Designing a minibinder for a basic, partly aromatic surface on an ArsR/SmtB family transcription factor

How does a small helical protein hold a surface that is both strongly positive and partly greasy? The target is an ArsR/SmtB family transcription factor from Actinoplanes. Its site offers arginines, lysines and histidines, which invite acidic partners, but they are interleaved with aromatic and aliphatic side chains, which prefer to be covered by nonpolar ones. A binder must satisfy both without leaving charges or greasy groups stranded. Every structure and every outcome here comes from a prediction model; none was measured.

Target sequence: MPAARTRPVNPADCAADPAGPPLARIDAEQLARLFKALSDPTRLQILSVIEASATGEACVCDLTEPFNMTQPAISHHLRTLVDAGLLNRDKRGSWAWYSLVPDRVAFVRDLLPGSASQRAAA

Starting binder, 77 residues: SPELAALLKEFKQLQNQNQTEAYFQAVDELGGDDEDDDEEVGEEVYAKYEEKYEELAKEQLAPLRAEIEEAEAEEAA

Co-folded model of the target and the binder:
Amino acid sequence: MPAARTRPVNPADCAADPAGPPLARIDAEQLARLFKALSDPTRLQILSVIEASATGEACVCDLTEPFNMTQPAISHHLRTLVDAGLLNRDKRGSWAWYSLVPDRVAFVRDLLPGSASQRAAA
Amino acid sequence: SPELAALLKEFKQLQNQNQTEAYFQAVDELGGDDEDDDEEVGEEVYAKYEEKYEELAKEQLAPLRAEIEEAEAEEAA
Repeated sequence: MPAARTRPVNPADCAADPAGPPLARIDAEQLARLFKALSDPTRLQILSVIEASATGEACVCDLTEPFNMTQPAISHHLRTLVDAGLLNRDKRGSWAWYSLVPDRVAFVRDLLPGSASQRAAA
Repeated sequence: SPELAALLKEFKQLQNQNQTEAYFQAVDELGGDDEDDDEEVGEEVYAKYEEKYEELAKEQLAPLRAEIEEAEAEEAA
């Protein structure tokens, strides 16, 4: 077999015509923050506490006690979730309230590599 | 007393709020927390956080602390 050299792959023969432009860089960076924010057990637990709240929102007092963490550490997690767009932070005077942005999780799921095949299998 | 117990609860709740707000302000001022790790706060952010917390506590917790001290004195009398 005289295959010491690899044949060039013709890019035109291998490429499908893309349906549109790639995701804008700034949007990709925001989505990367969503994935990173979701990849932490403590932050997933914070989201679950807020989701289970009877009013759909929680103050920091409700979010601190269950986690046995320092205040700056829990605040870091809350900031990460807010910056990722997973939580709304609503400041009412000296008090801040946090609520879930549920459409952001669904949006992230739709971008995962297997999401279309999972939907087709349903 | 029920009044003193309510004030102490309010103090703890406001303290938690001040601490979280101080963290948000510190990160806003520094342009982010360079610490990317899950449960750690960057050294520079932590120092700024303490500074911001002291400011908020002087403005918001000190008046409430004075109310608590007055209520404690009334119970002692």

On the target, the positive charges include R33, K36, R43, R79, R89 and K91, with H76 and H77 nearby. V60, C61, P72, L78, W95 and Y98 supply nonpolar or aromatic surface. The binder's first helix covers much of this: its E21 forms salt bridges with R89 and K91, its D28 with R79, and its F24 packs on L78, R79 and R89. An acidic loop follows, and the second helix rests Y46 and Y49 on P72. This design is the first template.

What happens if the loop's E39 is shortened by one carbon and the chain's last residue changes too, as E39D + A77Q? The pair is more likely to bind, by the model, and becomes the template. E39 has only slight contact with the target's H77; D39 hydrogen-bonds to H77 and packs on M69, though it sits near the like-charged D40. Residue 77 touches nothing before or after, so the contacts point to D39 as the likelier contributor, without proving it.

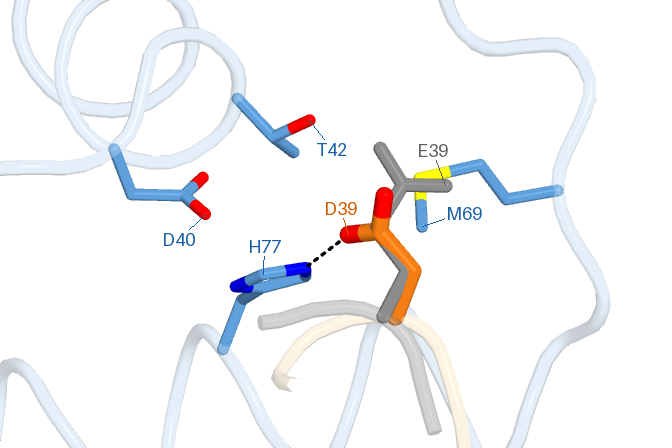
E39D in close-up, with the old side chain gray, the new one orange, and the target's D40, T42, M69 and H77 blue. The close-ups each come from a single predicted structure, whose polar contacts are dashed; the discussion ignores those that don't recur across predictions.

On the first helix, E21 pairs with two positive target residues. Can a flexible, uncharged side chain replace it, as in E21M? This swap is predicted to impair binding, so the template stays. M21 still packs on the target's K91, but the salt bridges with R89 and K91 are gone. The likely reason is that methionine has no charge to offer them.

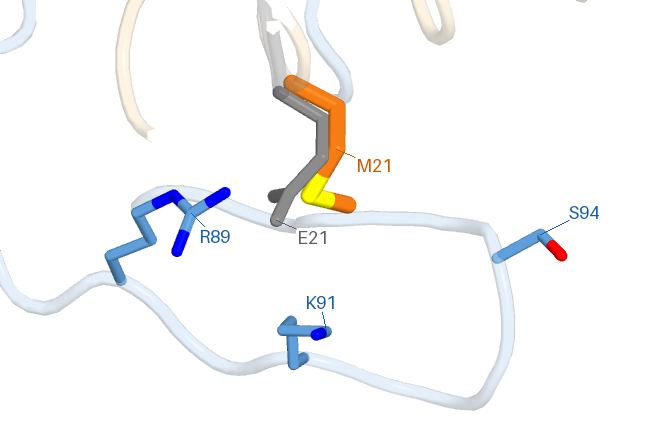
E21M in close-up, with the target's R89, K91 and S94.

Next, two nonpolar residues are altered together, L14M + V41A. Does the interface tolerate both? The pair is less likely to bind, by the model, and is dropped. M14 keeps the packing on the target's W95 and adds S94, while A41 loses V41's contact with P72. Alanine's smaller side chain may simply not reach, but the two swaps are not separated, and the backbone hydrogen bond from D38 to H77 disappears as well.

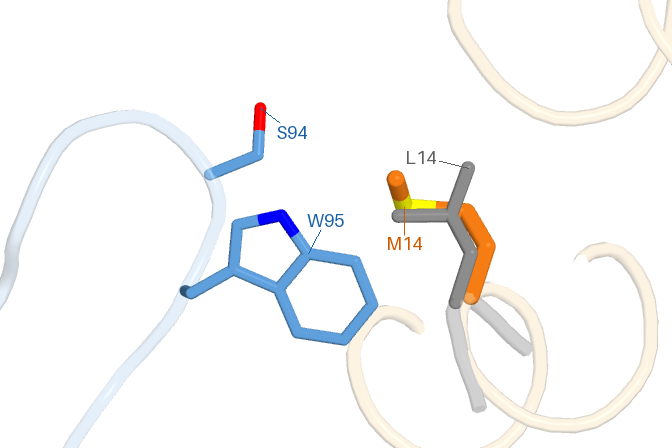
L14M in close-up, with the target's S94 and W95.

How much depends on the far end of the first helix and the loop beyond it? Y23G + D28S + D38E changes three contacting residues at once. It is predicted to destabilize the complex severely, and the template stands. In the template, Y23 packs on the target's P72, S75, H76 and R79 and hydrogen-bonds to H76; D28 and D38 form salt bridges with R79 and R43. With the variant, the model no longer settles on a reliable placement, so there are no new contacts to read. Losing an aromatic ring and a charge together is a plausible cause, but no single swap can be blamed.

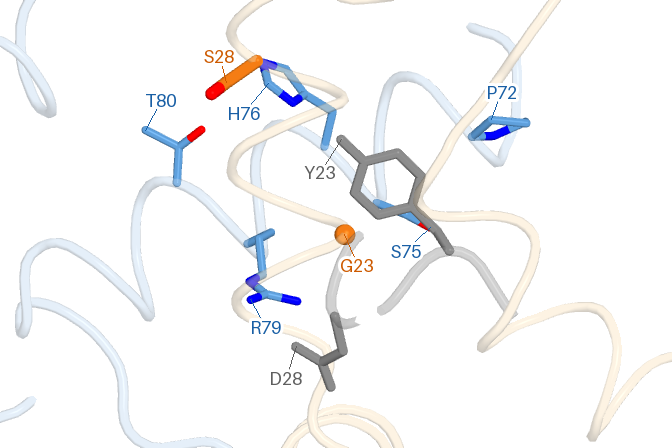
Y23G and D28S in close-up, the variant laid onto the earlier design's pose, with the target's P72, S75, H76, R79 and T80.

T20 sits on the first helix against the target's V60 and S75. Would an acid do better there, as T20D? Predicted binding is improved, and D20 is carried forward. It keeps the packing on V60 and the hydrogen bond to S75, gives up the one to Q71, and gains a hydrogen bond to Y98 and a salt bridge with R89. The added negative charge facing an arginine is the probable benefit.

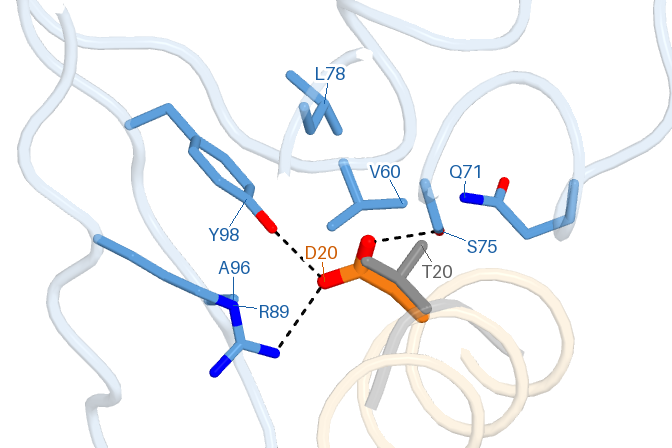
T20D in close-up, with the target's V60, Q71, S75, L78, R89, A96 and Y98.

Now three places change in one round: Q17N on the first helix, D33L in the loop and E54P on the second helix. Does the combination help? It is much less likely to bind, by the model, and none of it is kept. N17 still hydrogen-bonds to the target's backbone at A96, and now at S94, but loses V60. L33 gains packing on H76 and R79. Meanwhile V41 and Y49 lose P72, and Q60 loses S94. Proline tends to disrupt helices, so P54 is a reasonable suspect, though this round alone cannot convict it.

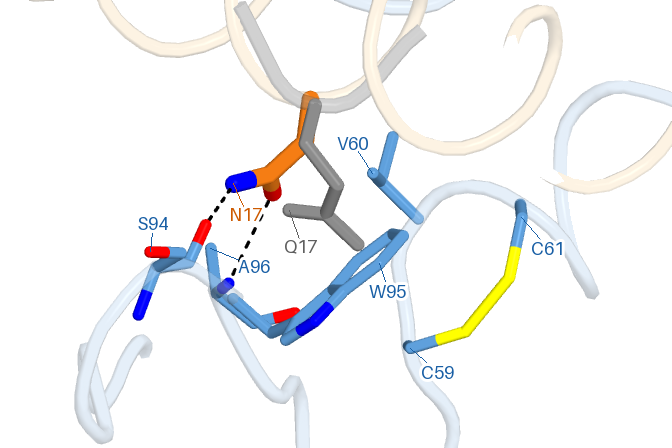
Q17N in close-up, with the target's C59, V60, C61, S94, W95 and A96.

G42, in the loop, has no steady partner. Does giving it a long nonpolar side chain, G42M, pay off? Predicted binding is unchanged, so G42 remains. M42 does pack on the target's H76, but Y23 loses R79 and V41 loses P72. The new contact may be offset by those losses.

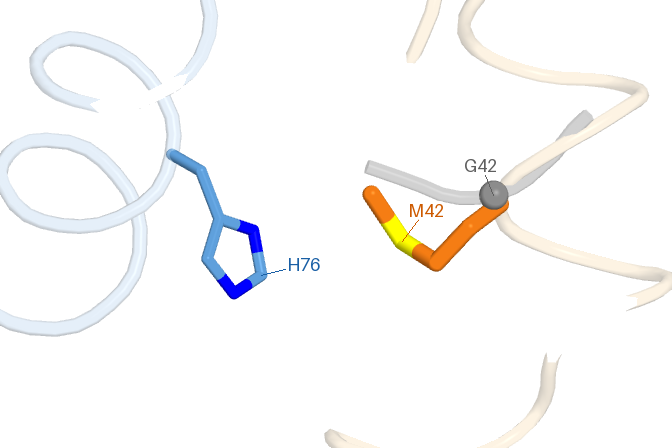
G42M in close-up, with the target's H76.

What does one added hydroxyl do at F24, the aromatic residue on the first helix, in F24Y? It is predicted to impair binding, and F24 is retained. Y24 still packs on the target's R79 and R89, but the backbone hydrogen bond to R79 is lost. The hydroxyl shows no hydrogen bond of its own, so its polarity may go unrewarded here.

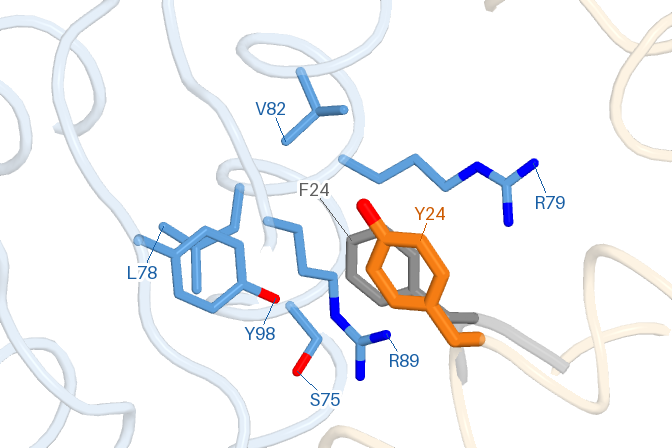
F24Y in close-up, with the target's S75, L78, R79, V82, R89 and Y98.

N16 makes only slight contact with the target's V60, T64 and Q71. Is a large aromatic, N16Y, a better use of the position? The model sees no real difference, and the template is kept. Y16 packs on C61, T64 and E65, yet this extra contact brings no predicted gain, and the contacts do not explain why.

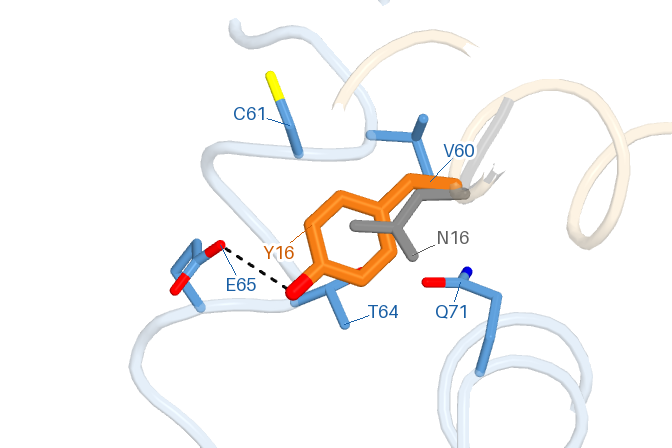
N16Y in close-up, with the target's V60, C61, T64, E65 and Q71.

D33 in the loop touches nothing steadily. What if it becomes leucine on its own, D33L? This swap is more likely to bind, by the model, and joins the template. L33 packs on the target's H76 and R79, and V41 also reaches H76, while Y23 gives up R79. A nonpolar side chain probably uses this surface better than an idle charge. The result also makes D33L an unlikely culprit in the earlier triple swap.

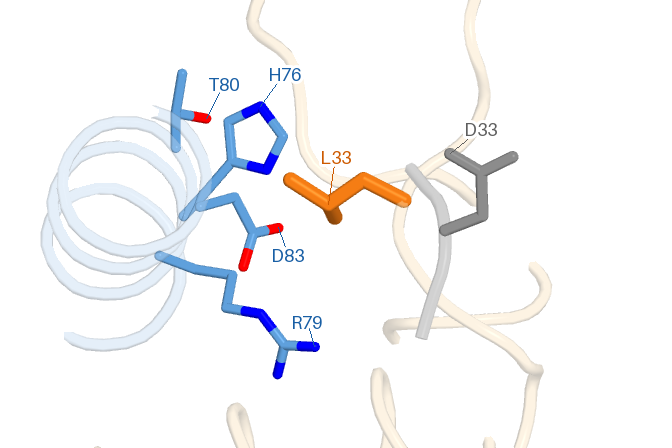
D33L in close-up, with the target's H76, R79, T80 and D83.

Q13 packs on the target's C61 and W95. Does a ring suit them better, as in Q13H? Predicted binding stays level, and Q13 remains. H13 packs on the same two residues, which fits the flat result; the only other change is a backbone hydrogen bond from E35 to K36.

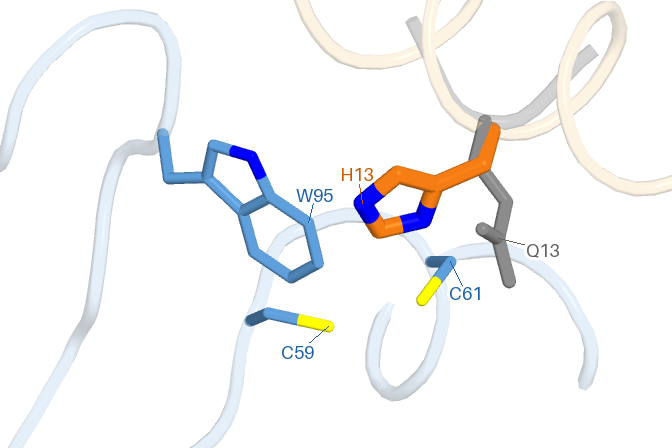
Q13H in close-up, with the target's C59, C61 and W95.

Can the template spare its acid at position 20 if two other residues change with it, in D20T + V27T + Q60E? The trio is predicted to destabilize the complex, and it is set aside. T20 recovers a hydrogen bond to the target's Q71 but loses the salt bridge with R89 and the hydrogen bond to Y98. T27 trades packing on R79 for a hydrogen bond, and E60 keeps its hydrogen bond to S94. The lost charge pair is the likeliest cause, given how T20D fared, though the three are not separated.

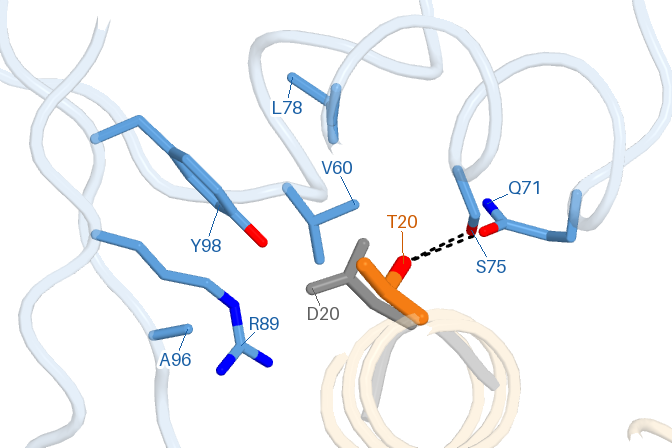
D20T in close-up, with the target's V60, Q71, S75, L78, R89, A96 and Y98.

What if two neighbors on the first helix both shrink, as D20G + F24V? This pair is far less likely to bind, by the model, and the template holds. G20 barely meets the target's Q71 and S75, and V24 keeps only R89 out of L78, R79, V82, R89 and Y98. N16 picks up C61 and T64, evidently not enough. Lost charge and lost aromatic bulk may both contribute; their shares are unknown.

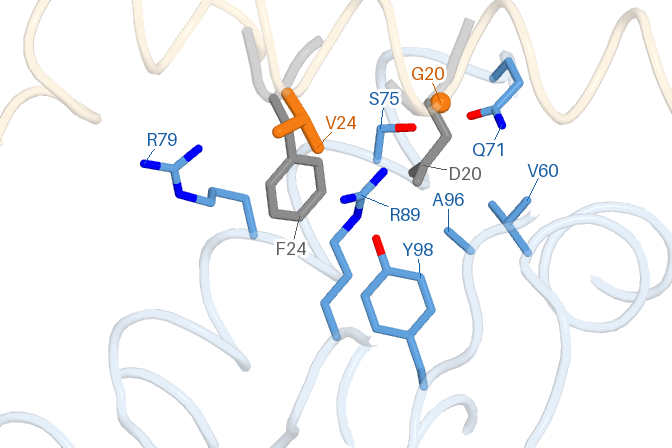
F24V and D20G in close-up, with the target's V60, Q71, S75, R79, R89, A96 and Y98.

Must position 24 be aromatic at all? F24N tests a small polar side chain there. Predicted binding is unchanged, and F24 is kept. N24 gives up most of the packing but hydrogen-bonds to the target's R79 and still touches R89, while Y23 regains R79 and D20 packs on Y98. A polar group with a partner may make up for the missing ring.

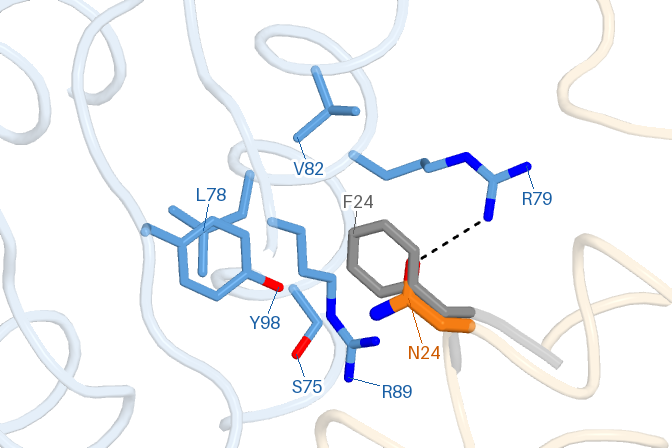
F24N in close-up, with the target's S75, L78, R79, V82, R89 and Y98.

E21 did not yield well to methionine. Does a flat aromatic do differently, in E21F? The model rates it about equal to the template, which stays. F21 loses the salt bridges with the target's R89 and K91 but packs on K91, S94, W95 and A96. Broad aromatic packing may compensate for the missing charge.

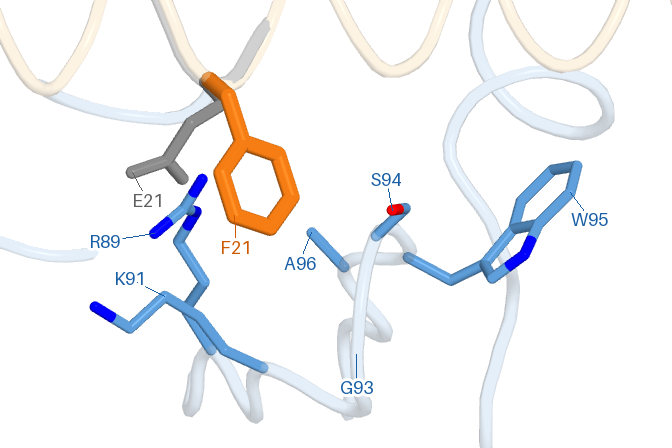
E21F in close-up, with the target's R89, K91, G93, S94, W95 and A96.

Can more nonpolar surface at two positions go with less charge in the loop, as N16I + D39G + V41I? Predicted binding holds steady, with nothing carried forward. I16 packs on the target's V60, C61, T64 and Q71, and I41 keeps P72 and H76. G39 loses the salt bridge with R43, along with the nearby like charge of D40, and makes a backbone hydrogen bond to H76. Gains and losses may cancel, but the round cannot apportion them.

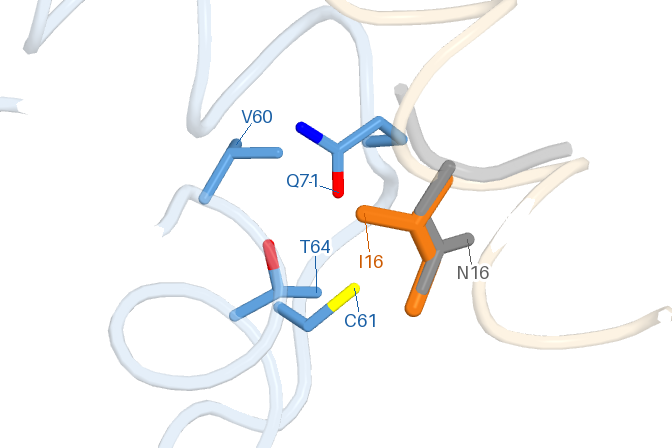
N16I in close-up, with the target's V60, C61, T64 and Q71.

Two acids are neutralized and one is added in D28N + D37P + Q60E. Where does that leave the design? It is neither more nor less likely to bind, by the model, and the template stays. N28 replaces a salt bridge with the target's R79 by a hydrogen bond, P37 packs on K36 and T80, and E60 keeps S94. In the loop, D38 takes over the salt bridge with R43 from D39. That handover may help explain the level result.

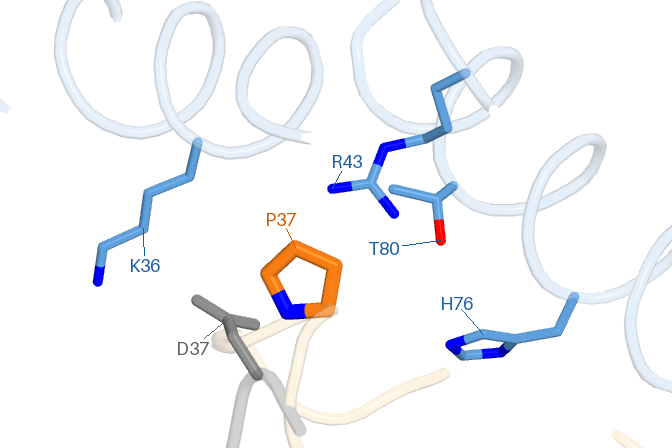
D37P in close-up, with the target's K36, R43, H76 and T80.

Would leucine make more of position 16, as N16L? Predicted binding is again unchanged, and N16 survives. L16 packs on the target's C61 in place of slight contacts with V60 and Q71. One modest set of contacts replaces another, which fits the outcome.

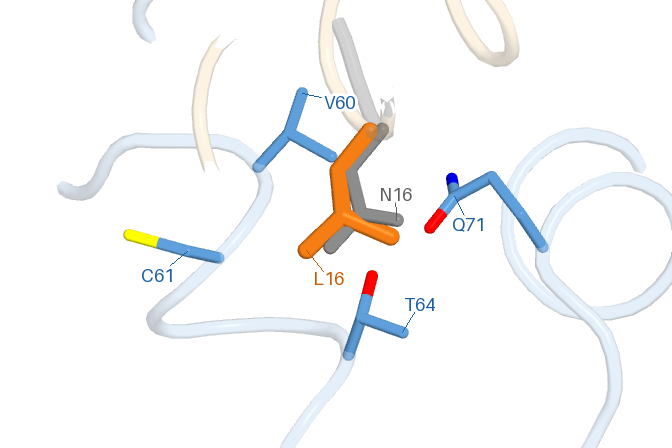
N16L in close-up, with the target's V60, C61, T64 and Q71.

Finally, consider Q17N + F24W + D37H, which shortens an amide, enlarges an aromatic and puts a ring in the loop. Do they work together? The trio is predicted to improve binding, and all three are adopted. W24 packs on the target's R79, V82 and R89 and hydrogen-bonds to Y98, though it loses L78. H37 packs on H76 and T80 and hydrogen-bonds to T80, where D37 did nothing steady. N17 loses V60 but hydrogen-bonds to the backbone of both S94 and A96. Tryptophan combines ring area with a polar group that finds a partner, a plausible advantage, but the credit belongs to the trio.

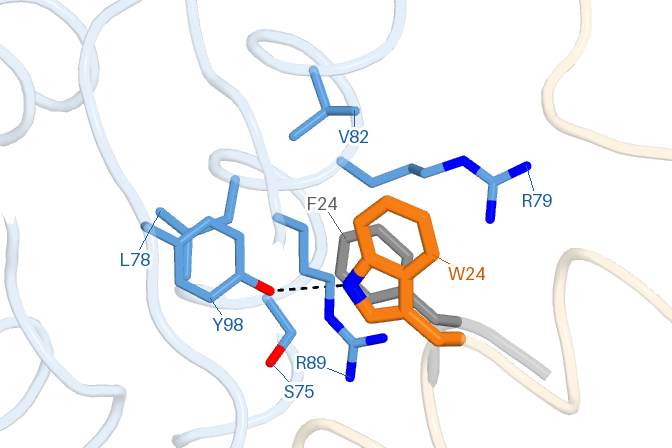
F24W in close-up, with the target's S75, L78, R79, V82, R89 and Y98.

This last template is the best design overall, and the model expects it to bind far better than the starting one. It carries E39D, A77Q, T20D, D33L, Q17N, F24W and D37H.

Final binder: SPELAALLKEFKQLQNNNQDEAYWQAVDELGGLDEDHDDEVGEEVYAKYEEKYEELAKEQLAPLRAEIEEAEAEEAQ

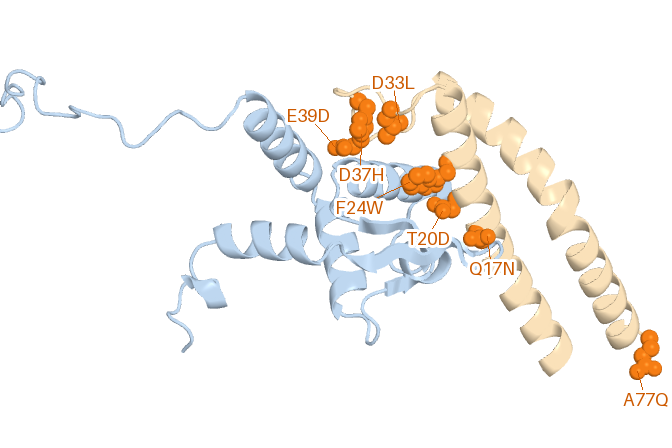
The whole final complex, target pale blue and binder pale orange, with the side chains that differ from the start shown as orange spheres.

What, then, does this target want from a binder? The predictions favor a first helix that carries acids and aromatics side by side. Position 20 wants aspartate, facing the target's R89, S75 and Y98; both rounds that removed it fared worse, though each had companions. Position 21 suits glutamate, facing R89 and K91; phenylalanine is tolerated, methionine is not. Position 24 does well with tryptophan within the winning trio and accepts asparagine, but a tyrosine whose hydroxyl finds no partner is disfavored, and valine failed alongside the loss of D20.

Y23 spans P72, S75, H76 and R79 and is best left alone, although its removal was tested only in company. In the loop, position 33 wants a nonpolar side chain such as leucine against H76 and R79, and histidine at 37 is promising but not isolated. D39 can reach R43 and H77, yet its loss was tolerated in one combination. Positions 13, 16 and 42 accept the changes tried without predicted gain, so new contact alone is no guarantee. Avoid stripping acids that face arginines without replacing the lost interaction, shrinking several contact residues at once, and, more tentatively, placing proline within the second helix.